# Reading a nanobody interface on a thioredoxin family protein

Our target is a thioredoxin family protein from Methyloversatilis discipulorum: MSLTVLCLCAEWCGTCRDFQTSFDEVSARRAADNCRWVDIEVHDELLARLDIEIESLPTLIILDDDGEVRFAGPIAPFLDVAMRLCRTADEGVLLADPDDVLVSRAPALVSALTDG

Our starting binder is a nanobody: QVQLQESGGGLVQAGESLRLSCAASGGTISDYSMGWFRQAPGKEREFVASILVSGITLYAMDFVKGRFTISRDNSKNTLYLQMNSLKPEDTAVYYCAAAVDGFVFHRPDDYDYWGQGTQVTVSS

This is the structural model for those sequences.
Amino acid sequence: MSLTVLCLCAEWCGTCRDFQTSFDEVSARRAADNCRWVDIEVHDELLARLDIEIESLPTLIILDDDGEVRFAGPIAPFLDVAMRLCRTADEGVLLADPDDVLVSRAPALVSALTDG
Amino acid sequence: QVQLQESGGGLVQAGESLRLSCAASGGTISDYSMGWFRQAPGKEREFVASILVSGITLYAMDFVKGRFTISRDNSKNTLYLQMNSLKPEDTAVYYCAAAVDGFVFHRPDDYDYWGQGTQVTVSS
């Protein structure tokens, strides 16, 4: 299974700056996946169009290759937390709550980021 | 140290619903990751659903999708599992569990405190 893993963050967020090295390591260890750092200020117009409000950073979004959202929400900013989420998503055990607003919007966000 | 007590199990017919409760004492459930697990005779304990400290809810995808809902009521210090459209294969002892680590998911070994379990039996 090839995952899409988005880390939503901002340059003004100190926790995000500290976590970036960890997310780079996730990307390196998961080279077959599509891991992407998403600056919420750079993409503010897109997020607004999709009615996505990010209230806590970092926020991780994980989709499988069928477009099912395996996780979406704020995380503790540690490498082992992110790696646990990715491993759990690979196992196909977790499904995020489809009634969650971020979960419902995540596929459209990924599509927009991929297509440009 | 939190103590957990499940209730609400029983015998039901296939297609019916049950709501399980897990009352907590000695700790506040909103400080923990909480989970529901089940164990059928001769099988390993398996993940059903979890709710993180943040309120994010996660479900076992392959066998409970859309039929089960985890929730908590912090004012009653109680975790719930709403089980709809029950099938005979849902027959098991259901356990609630709590983890000090607010970010744990499906692995029983990550949970620190366990209830004694409540039996759910679904007849055809």
């Amino acid at each position: 299974m090839s995952l899409t893993v988005l880390c939503l963050c901002a340059e003004w967020c100190g926790t995000c700056r500290d976590f970036q090295t960890s997310f780079d390591e996730v990307s390196a260890r998961r080279a077959a996946d599509n891991c992407r750092w998403v600056d919420i200020e750079v993409h503010d117009e897109l997020l607004a169009r999709l009615d996505i409000e990010i209230e806590s950073l970092p926020t991780l979004i994980i989709l499988d290759d069928d477009g099912e959202v395996r996780f979406a929400g704020p995380i503790a900013p540690f490498l082992d937390v992110a790696m646990r989420l990715c491993r759990t998503a690979d196992e196909g055990v977790l499904l995020a709550d489809p009634d969650d607003v971020l979960v419902s919007r995540a596929p459209a966000l990924v599509s927009a980021l991929t297509d440009g | 140290q939190v103590q957990l007590q499940e209730s609400g199990g029983g015998l039901v017919q296939a297609g019916e619903s049950l709501r399980l409760s897990c009352a907590a004492s000695g700790g506040t459930i909103s400080d923990y990751s909480m989970g529901w697990f089940r164990q059928a005779p001769g099988k390993e304990r398996e993940f059903v659903a979890s709710i993180l400290v943040s309120g994010i809810t996660l479900y076992a995808m392959d066998f409970v999708k859309g039929r089960f809902t985890i929730s908590r009521d912090n004012s009653k210090n109680t975790l719930y599992l709403q089980m709809n459209s029950l099938k005979p294969e849902d027959t098991a002892v259901y356990y609630c569990a709590a983890a000090v680590d607010g970010f744990v998911f499906h692995r029983p070994d990550d949970y620190d405190y366990w209830g004694q379990g409540t039996q759910v039996t679904v007849s055809s």

The site combines a target strand around Phe71, a loop running through Ile75 and Phe78, a helix carrying Val81, Arg84 and Thr88, and an extended stretch from Val93 to Asp97. The nanobody lays CDR2 along that stretch and sets CDR3 against the helix, with some framework contacts alongside. We number each chain sequentially, without an antibody scheme.

All structures and binding effects here come from a computer model's assessment of the interface, and none is measured. Each step mutates the best design so far, which we call the template, and is judged against it.

## 1. Thr57 to Ser, Asp110 to Phe

We begin with Thr57 in CDR2, which hydrogen-bonds to target Asp97, and Asp110 in CDR3, which has no steady partner. The pair is predicted to be harmful. The model cannot place this variant reliably, so we have no new contacts to explain why, and we keep the template.

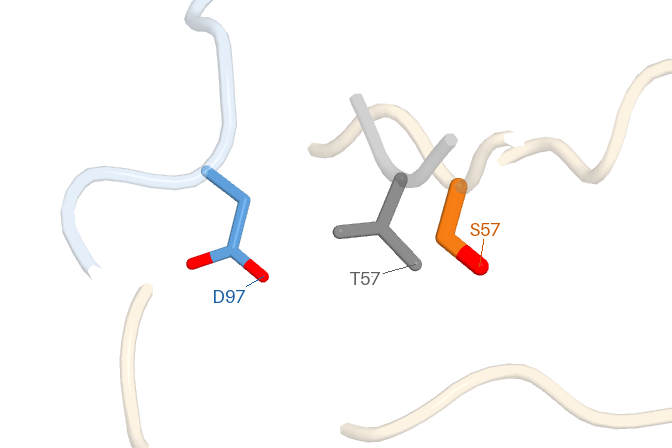
Thr57 to Ser beside Asp97, with the old side chain gray, the new one orange and the target's residues blue. These views use one predicted model apiece and draw its polar contacts as dashes; some don't hold up in repeat predictions, and the text doesn't count them.

## 2. Tyr59 to Arg, Phe105 to Tyr

Tyr59 makes a backbone-to-backbone hydrogen bond with target Leu95, while Phe105 rests on the target's Leu85 and Leu94. By the model, the variant is less likely to bind, and its position is uncertain. A hydroxyl among leucines may be costly, though the arginine could equally be responsible. The template stays.

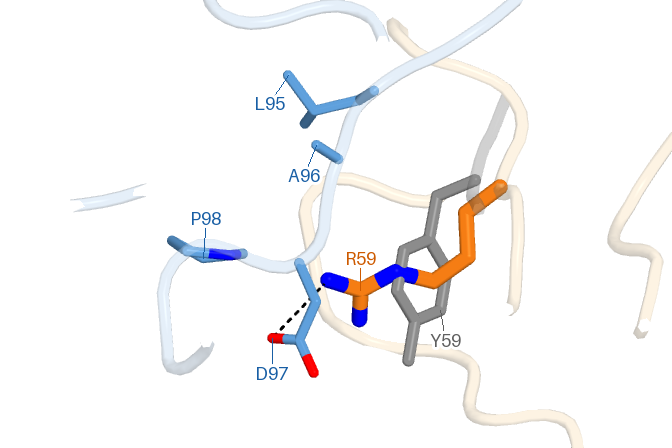
Tyr59 to Arg, with target residues Leu95 through Pro98.

## 3. Leu52 to Ser, Tyr59 to Trp

Leu52 only grazes target Phe71, and Tyr59 holds the backbone of target Leu95. We expect these mutations to reduce affinity, and drop them. No dependable structure emerges, so we cannot separate the smaller side chain's effect from the larger one's.

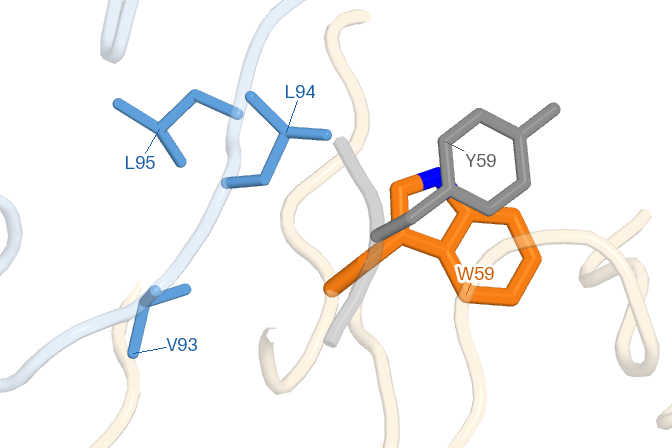
Tyr59 to Trp near target Val93, Leu94 and Leu95.

## 4. Tyr59 to Lys, Phe103 to Tyr

Here the Tyr59 mutation accompanies one at Phe103, which lies against target Ile75 and Val81 and hydrogen-bonds through its backbone to Arg84. The prediction is harmful, with no trustworthy pose. Added polarity may suit that greasy patch poorly, but neither mutation is tested alone, and neither is kept.

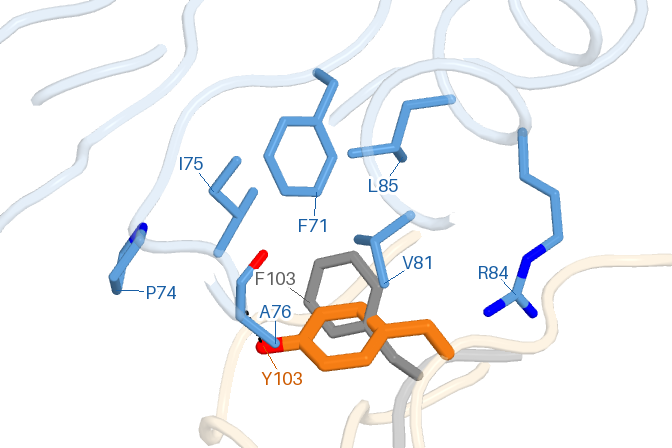
Phe103 to Tyr among target residues including Ile75, Val81 and Arg84.

## 5. Phe105 to Leu, His106 to Leu

Phe105 covers the target's Leu85 and Leu94. Its neighbor His106 touches target Thr88 and Val93 and hydrogen-bonds to Glu91. The double leucine variant is less likely to bind, by the model, which finds no convincing arrangement. Leucine cannot reproduce histidine's side-chain hydrogen bonding, one possible cost. We leave both residues as they were.

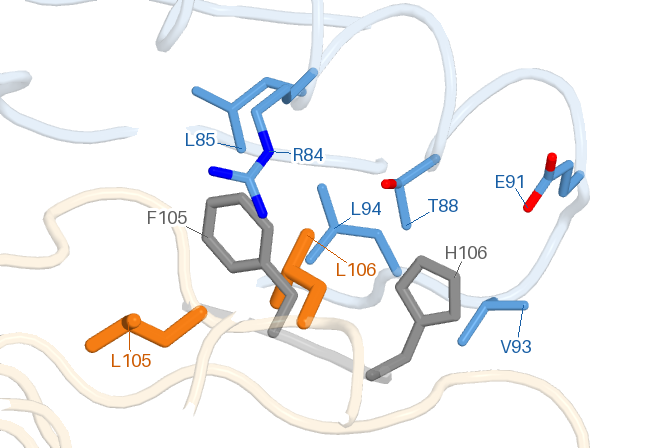
His106 to Leu and Phe105 to Leu, facing target Leu85, Thr88, Glu91 and Leu94.

## 6. Leu58 to Val, Tyr59 to Leu

Back in CDR2, Leu58 sits against target Phe71 and Leu94, next to Tyr59's backbone bond with Leu95. Shrinking both is expected to reduce affinity, so the template stands. The pose is too uncertain to show whether lost packing is the reason.

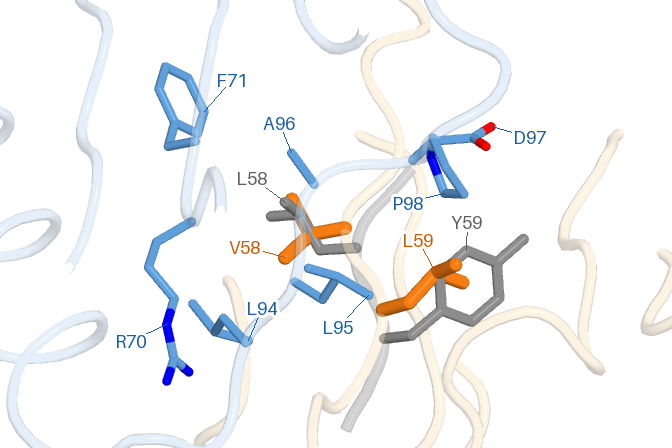
Tyr59 to Leu and Leu58 to Val, beside target Phe71 and Leu94 through Pro98.

## 7. Ser33 to Asp, Phe103 to Leu

Ser33 in CDR1 makes no lasting target contact, whereas Phe103 meets target Ile75, Val81 and Arg84. This combination is predicted to be harmful and is discarded. Without a reliable complex, we cannot tell whether the new charge or the missing ring matters more.

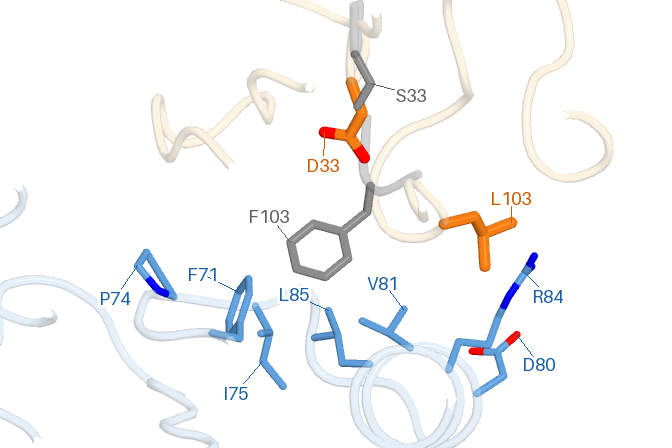
Phe103 to Leu and Ser33 to Asp, with target Ile75, Val81 and Arg84 among the residues drawn.

## 8. Thr57 to Asn

This single mutation replaces the threonine that hydrogen-bonds to target Asp97. It is expected to enhance affinity, and the variant becomes our template. Asn57 retains a hydrogen bond to Asp97, packs against it and adds a backbone-to-backbone bond. The likely benefit is a longer run of backbone pairing between CDR2 and the target.

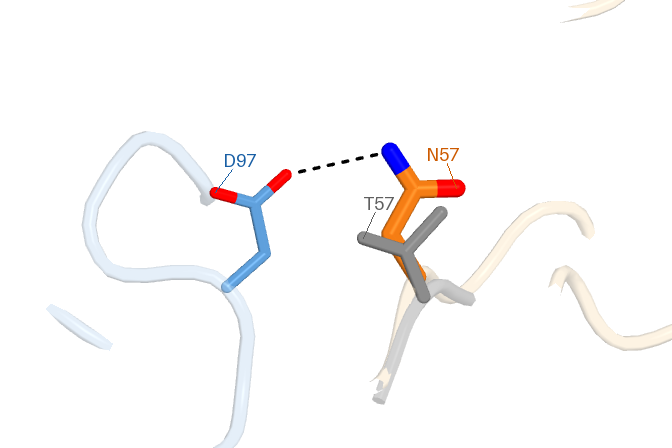
Thr57 to Asn beside target Asp97.

## 9. Phe103 to Leu

In this template, Phe103 touches target Phe71, Ile75, Val81 and Leu85, with its backbone bonded to Arg84. Leucine alone makes binding less likely, by the model, and leaves the pose unresolved. In these surroundings, the smaller side chain may be unable to span so broad a patch. We retain phenylalanine.

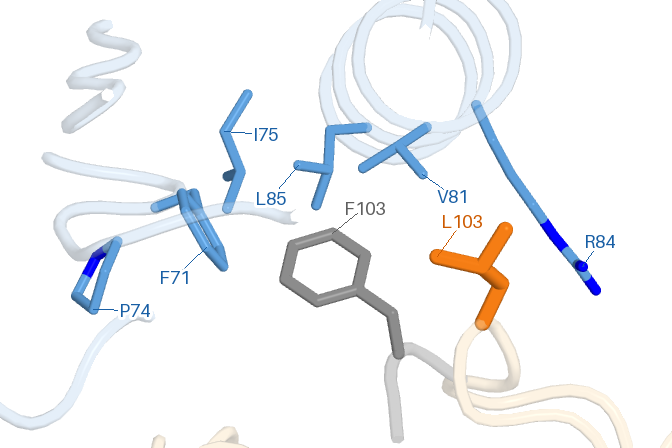
Phe103 to Leu, surrounded by target Phe71, Pro74, Ile75, Val81, Arg84 and Leu85.

## 10. Asn57 to Ile, Gly102 to Leu

Asn57 packs and hydrogen-bonds at target Asp97, while Gly102 has no steady contact. Together the mutations are predicted to be helpful, and we carry both forward.

Ile57 gives up the side-chain hydrogen bond but preserves the backbone bond and packing, suggesting that a polar side chain is dispensable here. Leu102 finds no steady partner, and the framework's Lys65 gains a salt bridge to target Glu68. These contacts do not clearly explain the gain.

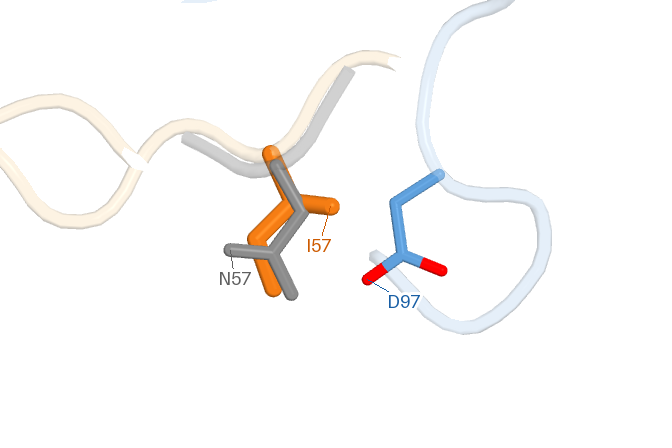
Asn57 to Ile next to target Asp97.

## 11. Ser54 to Thr, Ile56 to Val

Ser54 has no regular partner, and Ile56 lies over target Phe71, Gly73 and Pro74. By the model, this variant is more likely to bind, making it the new template.

Thr54 hydrogen-bonds to the backbone of target Pro74 and packs against Pro74 and Ile75, while Val56 still covers Phe71 and Gly73. Threonine offers both a hydroxyl and a methyl, and the shorter valine may make room for it.

CDR3 shifts too: Leu102 now reaches target Ala76 and Phe78, while Phe103 leaves Ile75 and Ala76. The gain comes despite losing the Lys65 salt bridge and bringing binder Arg107 near the like-charged target Arg84.

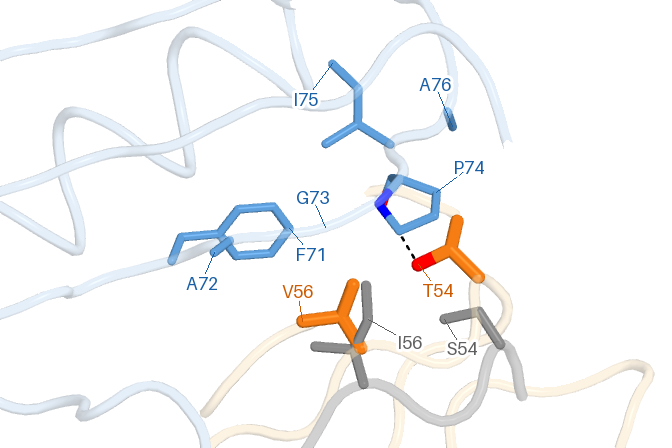
Ile56 to Val and Ser54 to Thr along target residues Phe71 through Ala76.

## 12. His106 to Phe

His106 now contacts target Thr88 and Leu94 and hydrogen-bonds to Glu91. Phenylalanine is expected to reduce affinity, so histidine stays. The new ring packs against Thr88 and Val93 but cannot bond to Glu91. Elsewhere, Leu58 gains contact with target Phe71 and the Lys65 salt bridge returns, yet these do not compensate. We infer that the polar contact matters, which also fits step 5.

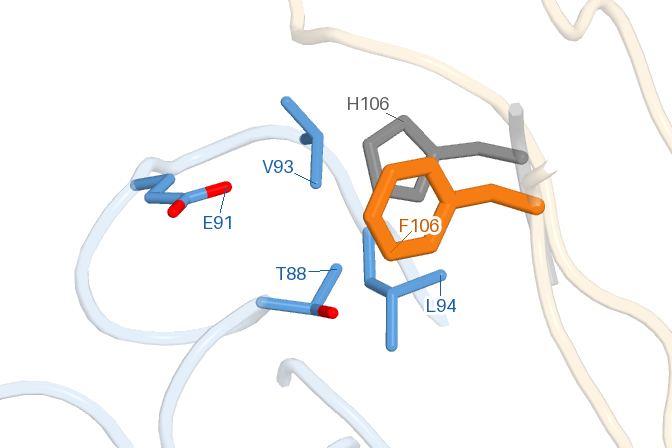
His106 to Phe, with target Thr88, Glu91, Val93 and Leu94.

## 13. Leu58 to Met, Tyr59 to Lys

Leu58 only brushes the target around Phe71 and Leu94. Tyr59 pairs with the backbone of target Leu95 and leans on Asp97. The model makes this variant far less likely to bind, and we reject it.

The new contacts look attractive: Met58 packs against Phe71 and Leu94, and Lys59 keeps the backbone bond while forming a salt bridge with Asp97. But Ile57 loses its own backbone bond to Asp97. That pairing may be worth more than the added charge attraction.

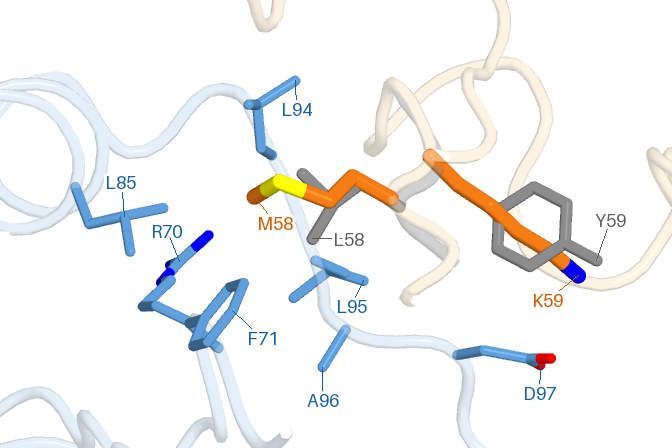
Tyr59 to Lys and Leu58 to Met, near target Phe71, Leu94, Leu95 and Asp97.

## 14. Phe103 to Leu, Phe105 to Ile

Both rings face the target helix. Phe103 contacts Asp80, Val81 and Arg84, including the backbone bond to Arg84, and Phe105 contacts Arg84 and Leu85. Replacing them is expected to enhance affinity greatly, and we adopt both mutations.

Leu103 keeps all its predecessor's contacts, Ile105 adds target Thr88, and Leu58 settles against target Phe71. Why does Leu103 fare differently than in step 9? Position 103 now occupies a different patch and has a new neighbor at 105. Two compact side chains may fit the helix better here, though we cannot credit either alone.

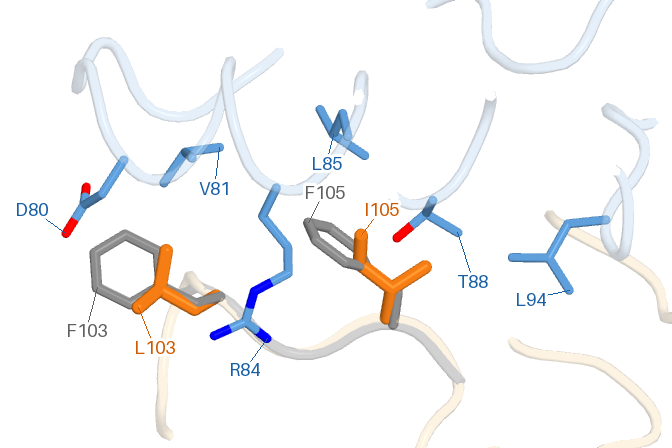
Phe105 to Ile and Phe103 to Leu against target Asp80, Val81, Arg84, Leu85 and Thr88.

## 15. Ile57 to Leu, Asp110 to Ser

Ile57 packs on target Asp97 and pairs with its backbone, and Asp110 now forms a salt bridge with target Arg84. The mutations are predicted to be very harmful, and the template holds. No credible pose remains. Removing the charge that faces Arg84 is a plausible cause, but the altered branching at 57 could contribute.

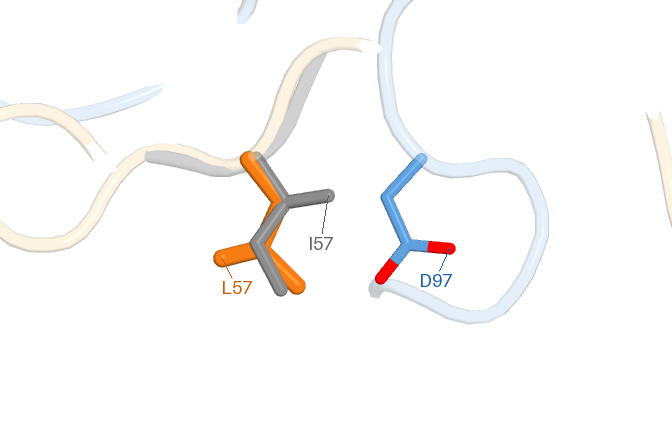
Ile57 to Leu beside target Asp97.

## 16. Leu58 to Asp, Tyr59 to Pro

Leu58 rests on target Phe71, while Tyr59 bonds to Leu95 and packs against Asp97. A sharp reduction in affinity is expected, and we keep neither mutation. The model offers no firm placement, but chemistry suggests two problems: aspartate brings charge to a hydrophobic surface, and proline lacks the amide hydrogen used in backbone pairing.

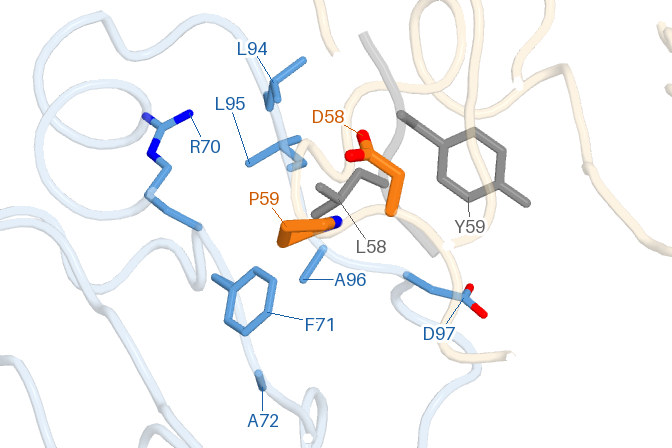
Tyr59 to Pro and Leu58 to Asp, laid onto the earlier design's pose, with target Phe71, Leu95 and Asp97.

## 17. Tyr59 to Ile, Leu102 to His

Tyr59 contacts target Leu95 and Asp97, and Leu102 lies against target Ala76 and Phe78. This pair is predicted to be harmful, so we set it aside. Ile59 preserves both contacts, His102 keeps its partners and adds target Val81, and Leu58 gains target Leu94. The contacts therefore do not explain the loss, though polar histidine may suit this nonpolar patch less well.

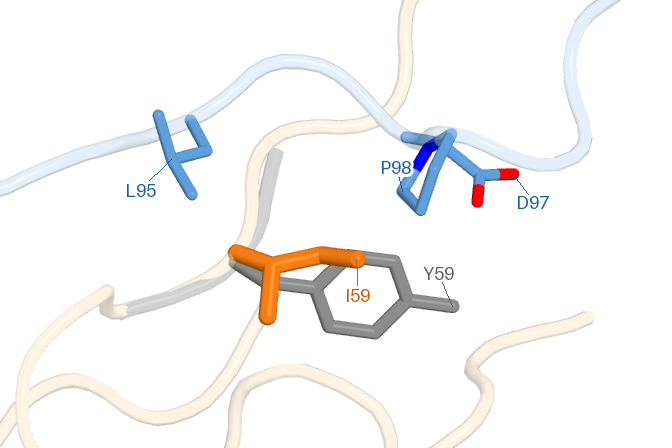
Tyr59 to Ile near target Leu95, Asp97 and Pro98.

## 18. Tyr59 to His, Leu102 to Ala

Again we replace Tyr59, against target Leu95 and Asp97, and Leu102, against target Ala76 and Phe78. Binding becomes much less likely, by the model, and the template is unchanged. His59 maintains the tyrosine's contacts, but Ala102 only skims Ala76 and Val81 and no longer reaches Phe78. Lost hydrophobic coverage is a reasonable explanation, although His59 may share the cost.

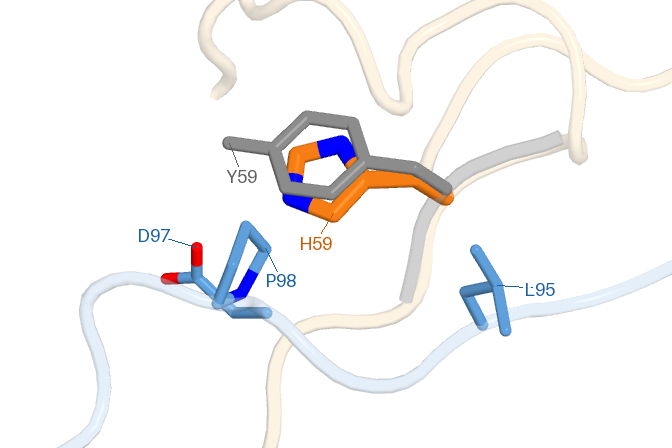
Tyr59 to His near target Leu95, Asp97 and Pro98.

## What this target wants

The best design overall is the template from step 14: QVQLQESGGGLVQAGESLRLSCAASGGTISDYSMGWFRQAPGKEREFVASILVTGVILYAMDFVKGRFTISRDNSKNTLYLQMNSLKPEDTAVYYCAAAVDLLVIHRPDDYDYWGQGTQVTVSS

It differs from the start by Thr54, Val56, Ile57, Leu102, Leu103 and Ile105. By the model, it is far more likely to bind, and its interface is confidently predicted.

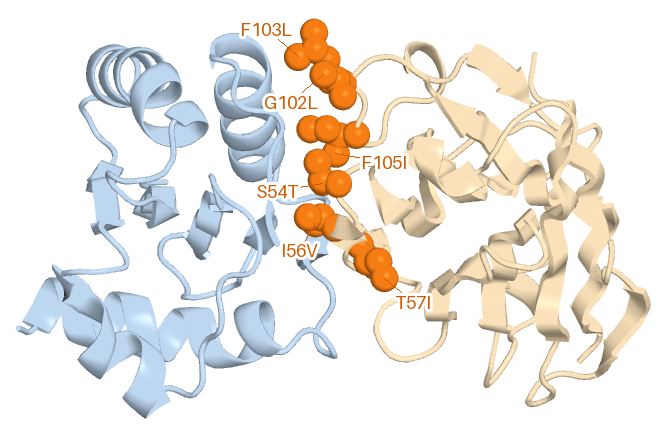
The whole final complex, with the target pale blue, the binder pale orange and side chains that differ from the start as orange spheres.

The predictions favor backbone pairing from binder positions 57, 59 and 61 to target Asp97, Leu95 and Val93. Around it, they favor hydrophobic Val56 and Leu58 over target Phe71, the framework's Phe47 on target Leu94, and a small hydrogen-bonding threonine at 54 beside target Pro74. Tyrosine is the safest choice at 59: every replacement loses, though always alongside another mutation.

In CDR3, the predictions favor aliphatic side chains, with Leu102 on target Ala76 and Phe78, and Leu103 and Ile105 together on the helix. They also favor keeping polar partners for the target's charges: His106 for Glu91 and, less certainly, Asp110 for Arg84.

They argue against disrupting the backbone pairing, putting charge at 58 or 59, shrinking 102 or making 106 purely hydrophobic. And position 103 reminds us that a mutation's predicted value depends on the design around it.